# Side-chain swaps in a minibinder against DNA-directed DNA polymerase

The target is DNA-directed DNA polymerase.

Target sequence: MNWLQRCYWYYKLKGSPYRPLFSYVHKGRYVAIDCETTGLNPNTAEIITIAAAEIIDNQILTSQSFHIKLKAPKSLNANSIKIHQIRHSDLEDGLNEKQAITQLLEFVGNKPLVGYHIRYDKKILDIACKRHLGFPMPNPIIEVSELYYDMLVKHLPNAYFDLSLEAICNHLDIPTDNKHDALQDAICAAIVFVRLKRGSLPSLSVPSRRENHSQRT

Starting binder sequence: MTIDEIKREARAAGLLAEENRNSRGEPIVTVADQDRSVQVMIVEGSLTDDQVRYLIRSLASIAAAR

Computed backbone of the complex, before any changes:
Amino acid sequence: MNWLQRCYWYYKLKGSPYRPLFSYVHKGRYVAIDCETTGLNPNTAEIITIAAAEIIDNQILTSQSFHIKLKAPKSLNANSIKIHQIRHSDLEDGLNEKQAITQLLEFVGNKPLVGYHIRYDKKILDIACKRHLGFPMPNPIIEVSELYYDMLVKHLPNAYFDLSLEAICNHLDIPTDNKHDALQDAICAAIVFVRLKRGSLPSLSVPSRRENHSQRT
Amino acid sequence: MTIDEIKREARAAGLLAEENRNSRGEPIVTVADQDRSVQVMIVEGSLTDDQVRYLIRSLASIAAAR
């Protein structure tokens, strides 16, 4: 959300408890977030779980981790269950979407959101905010794969980079051996983010094979 | 994992580990690298054993990157 849009909503929401979401964003505070959803299209996908953890400067706060389940969405099917390992019966006591987005906004405030492939999650959350609350989700986003790429290209401008979360974690010596768990994925993104903010990277042990024509990967 | 188990595993990985309480009075372990450049505050019982070990290995990686 650009500055003009933020000012517009700040004015429009005068007297609303949601007005502070559109106020000034302070540096040094972030929220790592991950969502499990149905399908791949953000316009039709429904949220299954939301997990988040607060980041204050270089501190990752897992003690108050936000980890909620939603009631089983209409689009939940066998393929989604296989990917997420979340069955319909596991969601019977979950929140409805309005309750989930309201609690998420209370947790995150106006802080920037940090994640891996976070644009997809942000789009779904933005649609849910508009649907239930009548305003877009204003939070800036920080994609950890972009931060990683930007640091690598400075040192290895002609190399191919694998931007998968597994490859990023392997390069940073961060373990990669776990299942789809939104809370662990949010915390993983937080660790990657803090690690990258230090500004130094381990040496890549991958030989850079530069061909004069094209690289196929 | 208990507080004592977290402290032992973190210290075995070369990390600082301090027991404390959060603002809600819940027991926590603060795990950090030696320079405290990254810190993680873990409430006892809030994470699985695998999640705790993941955090410890990850912080140890950050500490070794110096």
């Amino acid at each position: 959300m650009n500055w003009l849009q933020r000012c517009y909503w700040y004015y429009k929401l005068k007297g609303s408890p949601y007005r502070p979401l559109f106020s000034y964003v302070h540096k040094g505070r972030y929220v790592a977030i991950d969502c499990e959803t149905t399908g791949l299209n953000p316009n039709t996908a429904e949220i299954i779980t939301i997990a988040a953890a607060e980041i204050i400067d270089n501190q990752i706060l897992t003690s108050q981790s936000f980890h909620i389940k939603l009631k089983a969405p209409k689009s939940l099917n066998a393929n989604s269950i296989k990917i997420h390992q979340i069955r319909h019966s596991d969601l019977e006591d979950g929140l409805n979407e309005k309750q989930a987005i309201t609690q998420l906004l209370e947790f995150v405030g106006n802080k920037p959101l940090v994640g891996y492939h976070i644009r997809y999650d942000k789009k779904i959350l933005d649609i849910a905010c508009k649907r239930h609350l009548g305003f877009p989700m204003p939070n800036p986003i920080i994609e950890v794969s972009e931060l990683y790429y930007d640091m690598l290209v400075k040192h290895l401008p002609n190399a191919y980079f694998d931007l998968s979360l597994e490859a990023i974690c392997n390069h940073l010596d961060i373990p990669t051996d776990n299942k789809h768990d939104a809370l662990q994925d949010a915390i993983c993104a937080a660790i990657v983010f803090v690690r990258l903010k230090r500004g130094s990277l381990p040496s890549l042990s991958v030989p850079s094979r530069r061909e004069n024509h094209s690289q196929r990967t | 994992m208990t507080i004592d188990e977290i402290k032992r595993e973190a210290r075995a990985a070369g990390l600082l580990a301090e027991e404390n309480r959060n603002s809600r009075g819940e027991p926590i372990v603060t795990v950090a690298d030696q320079d405290r450049s990254v810190q993680v505050m873990i409430v006892e019982g809030s994470l699985t054993d695998d999640q705790v070990r993941y955090l410890i290995r990850s912080l140890a990686s950050i500490a070794a990157a110096r």

All structures and binding effects here are computed predictions, not experimental measurements.

## A to Y at position 65

Problem: What does a large aromatic residue do near the end of the binder's second helix?

Solution: Predicted binding is about the same, so the starting design remains the baseline. A65 only grazes the target, whereas Y65 rests against target R195 and P202 and hydrogen-bonds to the target's L201 backbone. Added contacts need not improve a design.

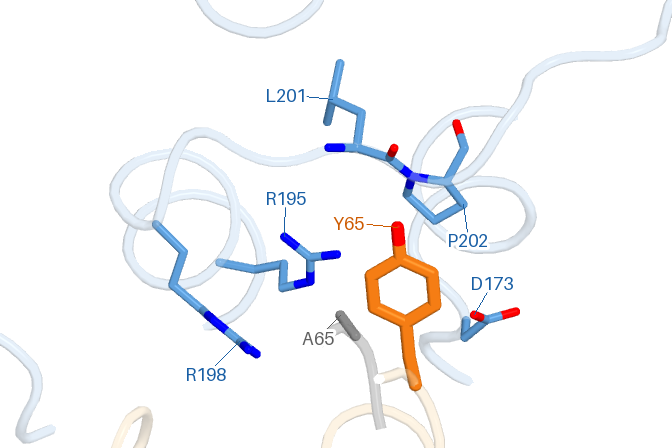
A to Y at position 65, with the old side chain gray, the new one orange, and target residues, including R195, L201 and P202, blue. The close-ups each come from a single predicted structure, whose polar contacts are dashed; the text counts only contacts that most of the models share.

## Q to L at position 51, S to A at 61, I to Q at 62

Problem: How do these second-helix swaps fare together?

Solution: They are expected to hurt and are dropped. In the baseline, Q51 hydrogen-bonds to target D181, S61 to the target's L172 and D173 backbone, and I62 lies against target R195 and R198. The mutant cannot be placed reliably. Losing those side-chain interactions may matter, but no single swap can be blamed.

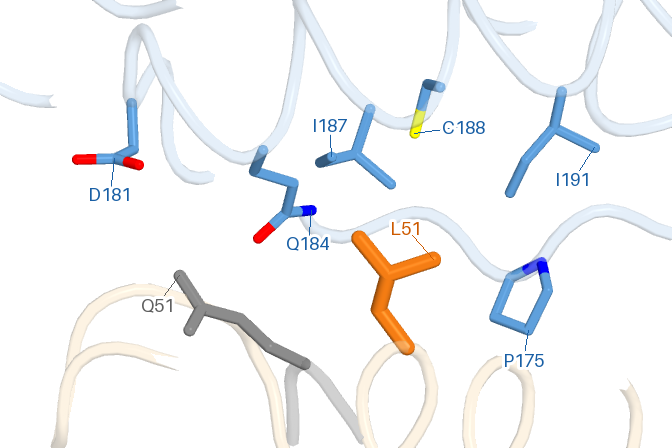
Q to L at position 51, near target D181, Q184 and I187.

## R to Q at position 66

Problem: What follows from making the binder's last side chain neutral?

Solution: The mutant is a better predicted binder and becomes the baseline. R66 sits near target R198, also positive, while Q66 makes no lasting contact. Relief of repulsion probably outweighs the loss of binder I62's backbone hydrogen bond to that arginine.

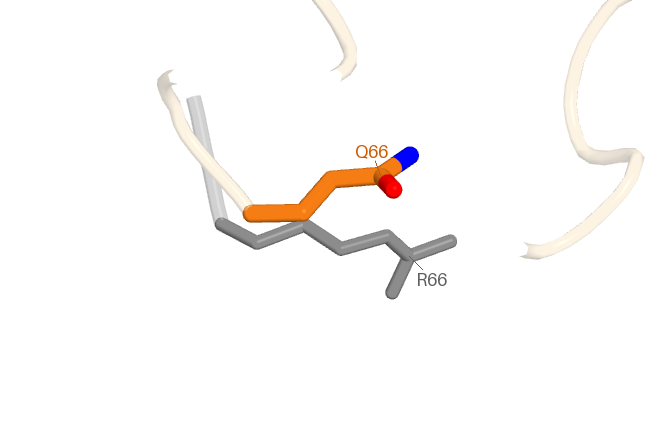
R to Q at position 66, with the old binder overlaid on the new pose and no target residue close enough to draw.

## Q to W at position 39

Problem: How does tryptophan fare in the binder's third strand?

Solution: It is computed to be strongly unfavorable and is discarded. Q39 pairs its backbone with target N58 and I60 and leans on target Q59. The mutant has no dependable pose, perhaps because the bulky ring disturbs this pairing.

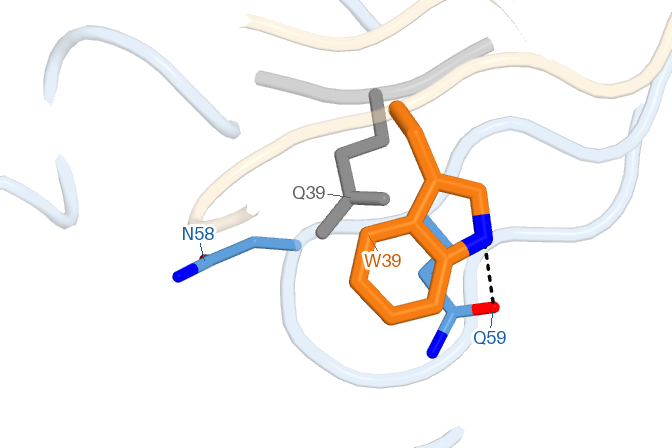
Q to W at position 39, beside target N58 and Q59.

## N to G at position 22, M to I at 41, L to A at 47

Problem: What happens when the binder's first strand, third strand and a loop change together?

Solution: The modelled interaction gets weaker, and the baseline stays. Position 22 has little contact to lose, and I41 keeps the backbone pairing. A47 gives up leucine's contact with target T62, while binder L55 loses target I187. Reduced packing is a plausible cause, though no swap is isolated.

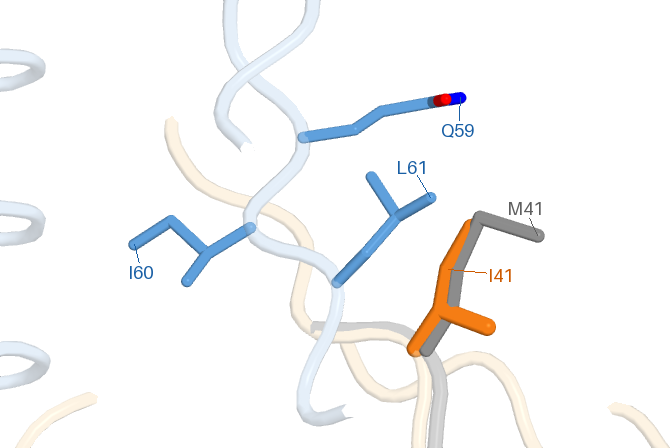
M to I at position 41, beside target Q59, I60 and L61.

## D to M at position 33, S to T at 37, V to I at 38

Problem: What do these loop swaps do in combination?

Solution: They are expected to help, and all enter the baseline. Position 33 has no stable target contact either way. T37 makes a backbone hydrogen bond to target N58, which S37 only brushes in the preceding baseline. I38, like valine, meets target V194 and R195. The credit belongs to the set.

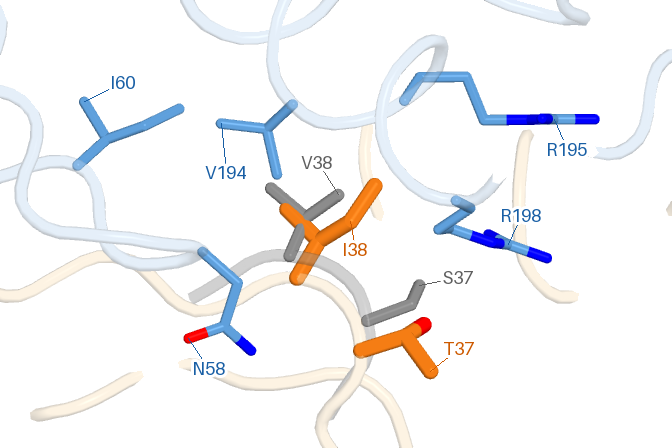
V to I at position 38 and S to T at 37, near target N58, V194 and R195.

## R to E at position 57

Problem: What does reversing this second-helix charge do?

Solution: The mutant is less likely to bind, by the model, and is set aside. Both residues touch target P175, so packing does not explain it. Glutamate may be repelled by target D177, which forms a salt bridge with binder R57 in the starting design.

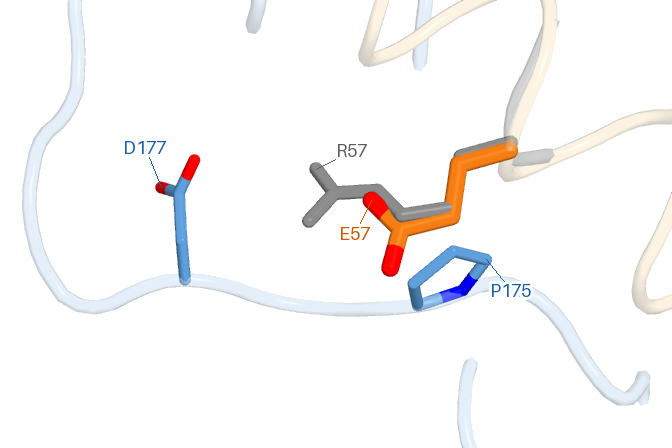
R to E at position 57, near target P175 and D177.

## V to G at position 43

Problem: What comes of removing the loop side chain just past the third strand?

Solution: The modelled interaction gets much stronger, and G43 joins the baseline. Valine's contact with target S63 mostly disappears, but binder M41 gains backbone pairing with that serine, and binder L47 reaches target L183. Small, flexible glycine may let its neighbors settle closer.

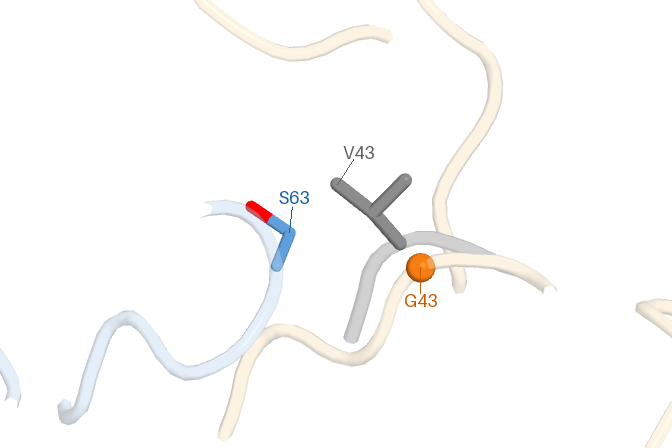
V to G at position 43, beside target S63.

## S to Y at position 46, Y to R at 54

Problem: How does a loop tyrosine combine with a second-helix arginine?

Solution: The pair is computed to be neutral and is not kept. Y46, like serine, touches target S63, and adds a hydrogen bond to its backbone. R54 trades tyrosine's contacts with target P175 and Q184 for a salt bridge to target D177. Gains and losses may cancel.

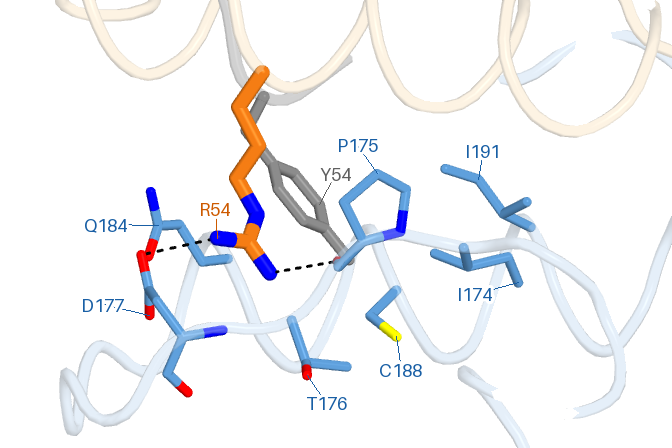
Y to R at position 54, near target P175, D177 and Q184.

## R to Q at position 24, I to H at 42

Problem: What is the effect of a loop glutamine with a third-strand histidine?

Solution: The mutant is a far poorer predicted binder and is rejected. In the baseline, R24 lies against target Q64, and I42 only skims target T62 and S63. No trustworthy pose emerges afterward. Histidine might unsettle the pairing strand, but the contacts cannot establish the cause.

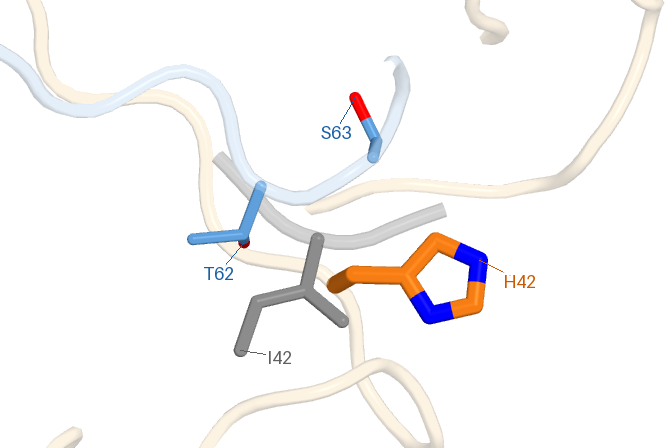
I to H at position 42, beside target T62 and S63.

## T to S at position 37

Problem: What happens if this loop residue returns to serine?

Solution: Predicted binding holds level, and T37 stays. Both residues touch target R198. Serine adds hydrogen bonds to it and, through its backbone, to target N58, while binder I62 loses target R195. Threonine's methyl group appears dispensable.

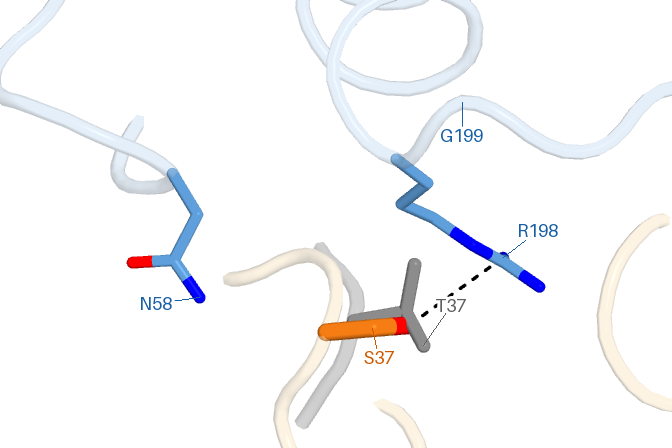
T to S at position 37, near target N58 and R198.

## I to Q at position 28, L to V at 55

Problem: How does a polar second-strand residue combine with a shorter second-helix side chain?

Solution: The mutant is more likely to bind, by the model, and becomes the baseline. I28 hardly reaches target S63, whereas Q28 rests on it and forms a hydrogen bond. V55 largely withdraws from target I187, which binder L47 now contacts. An amide suits serine's hydroxyl, but either swap could drive the gain.

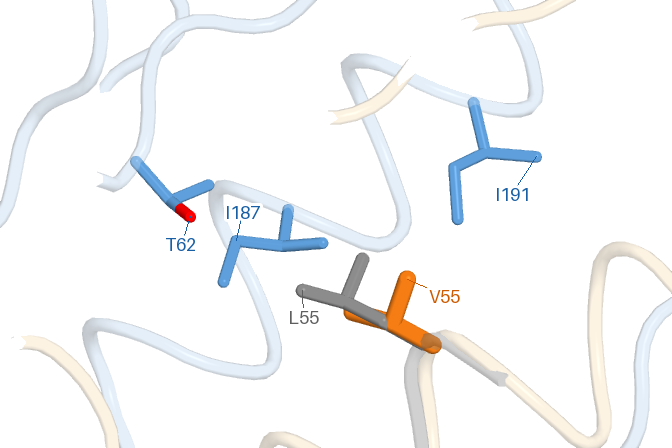
L to V at position 55, near target T62, I187 and I191.

## R to S at position 24, M to N at 41, Q to R at 51

Problem: What do these loop, strand and helix swaps do together?

Solution: They are expected to make little difference and are not adopted. S24 replaces packing against target Q64 with a hydrogen bond. N41 loses target Q59 but keeps the backbone pairing. R51 turns a hydrogen bond with target D181 into a salt bridge. Each residue largely retains its partners, which may explain the tie.

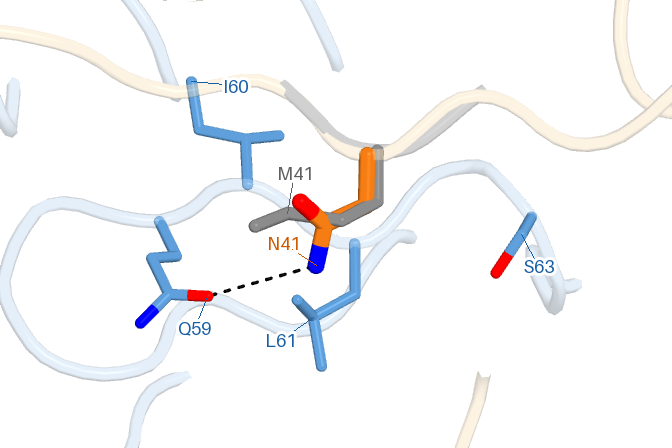
M to N at position 41, beside target Q59, I60, L61 and S63.

## I to V at position 38

Problem: What does restoring valine in this loop do?

Solution: The modelled interaction is essentially unchanged, so I38 remains. Both side chains sit against target V194, and the extra carbon seems unnecessary.

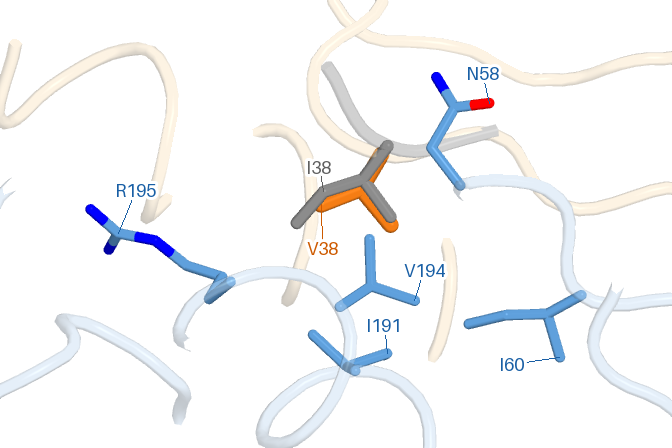
I to V at position 38, near target I191, V194 and R195.

## Q to H at position 39

Problem: How does histidine fare in the pairing strand?

Solution: The mutant is a comparable predicted binder, and Q39 stays. H39 preserves the backbone pairing and the contact with target Q59, adding a hydrogen bond to target N58. This suggests that tryptophan's trouble is its bulk, since a smaller polar ring fits.

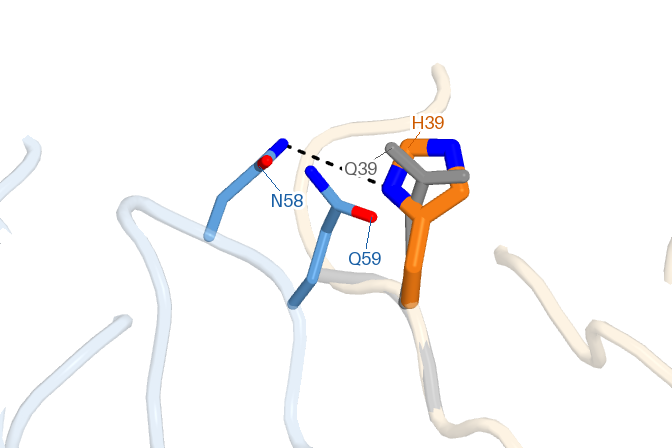
Q to H at position 39, beside target N58 and Q59.

## Y to F at position 54

Problem: Does the hydroxyl on this helix residue matter?

Solution: Removing it is computed to be neutral, and Y54 is retained. Both rings meet target Q184 and C188, and phenylalanine also reaches target I174. The ring apparently makes these contacts without the hydroxyl's help.

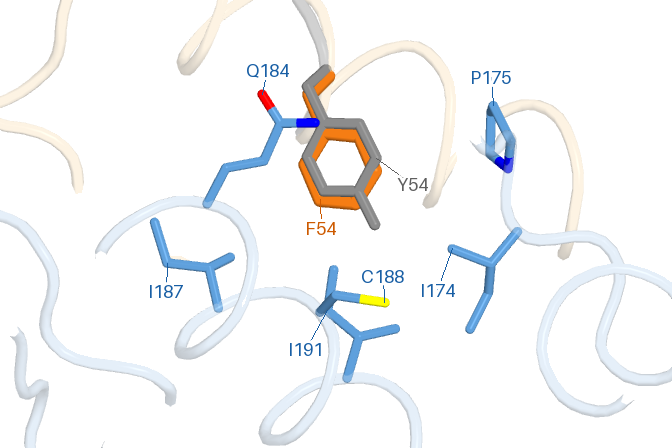
Y to F at position 54, near target I174, Q184 and C188.

## I to Q at position 38

Problem: What happens when this hydrophobic loop residue turns polar?

Solution: The mutant is about as likely to bind, by the model, and the baseline stands. Q38 keeps the contact with target V194, adds target R195 and hydrogen-bonds to the target's I191 backbone, while binder I62 loses target R195. Glutamine's methylene groups may substitute for isoleucine's.

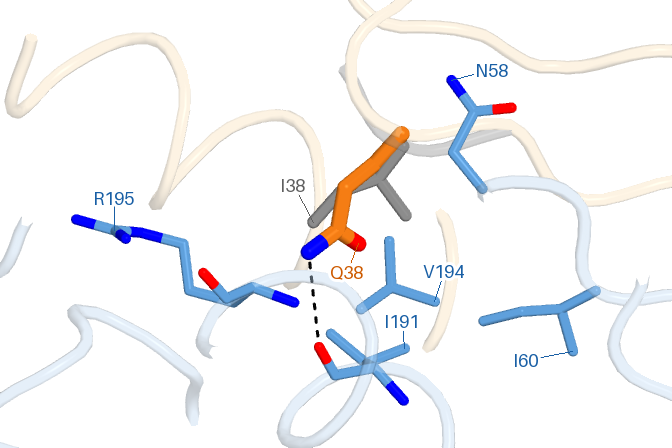
I to Q at position 38, near target I191, V194 and R195.

## Q to H at position 28

Problem: What does exchanging this second-strand amide for a ring do?

Solution: Predicted binding scarcely moves, and Q28 is kept. Histidine loses the hydrogen bond to target S63, and binder residues 22 to 24 lose target Q64. These contacts seem optional, which cautions against crediting the earlier gain to Q28's hydrogen bond.

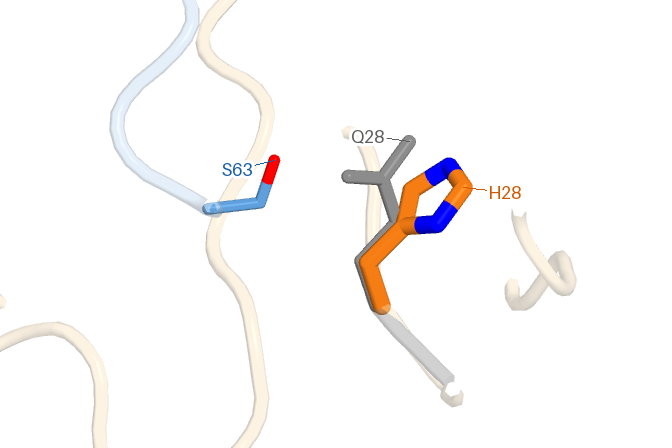
Q to H at position 28, beside target S63.

## The final design and what the target wants

The best design overall is the baseline established by I to Q at position 28 and L to V at 55. It also carries M33, T37, I38, G43 and Q66, and is a far better predicted binder than the start.

Final sequence: MTIDEIKREARAAGLLAEENRNSRGEPQVTVAMQDRTIQVMIGEGSLTDDQVRYVIRSLASIAAAQ

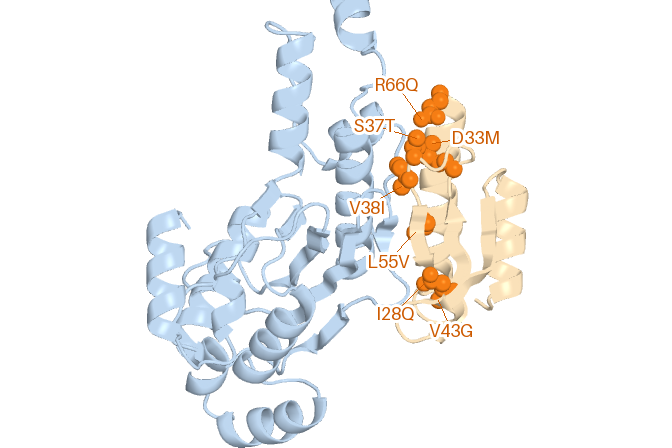
The final complex, with the target pale blue, the binder pale orange and side chains that differ from the start as orange spheres.

The predictions favor a binder strand whose positions 39 and 41 pair backbone to backbone with the target's N58 to S63 stretch, followed by glycine at 43. Glutamine or histidine suits position 39, while isoleucine, valine or glutamine at 38 can cover target V194. Combined swaps suggest keeping leucine at 47, against target T62, L183 and I187.

Along the helix, they favor arginine over glutamate at 57, near target D177, and just beyond it neutral glutamine over arginine at 66. Less certainly, they favor hydrogen-bonding side chains at 51 and 61, facing target D181 and D173, and a hydrophobic one at 62. They weigh most heavily against tryptophan at 39 and against glutamine at 24 combined with histidine at 42.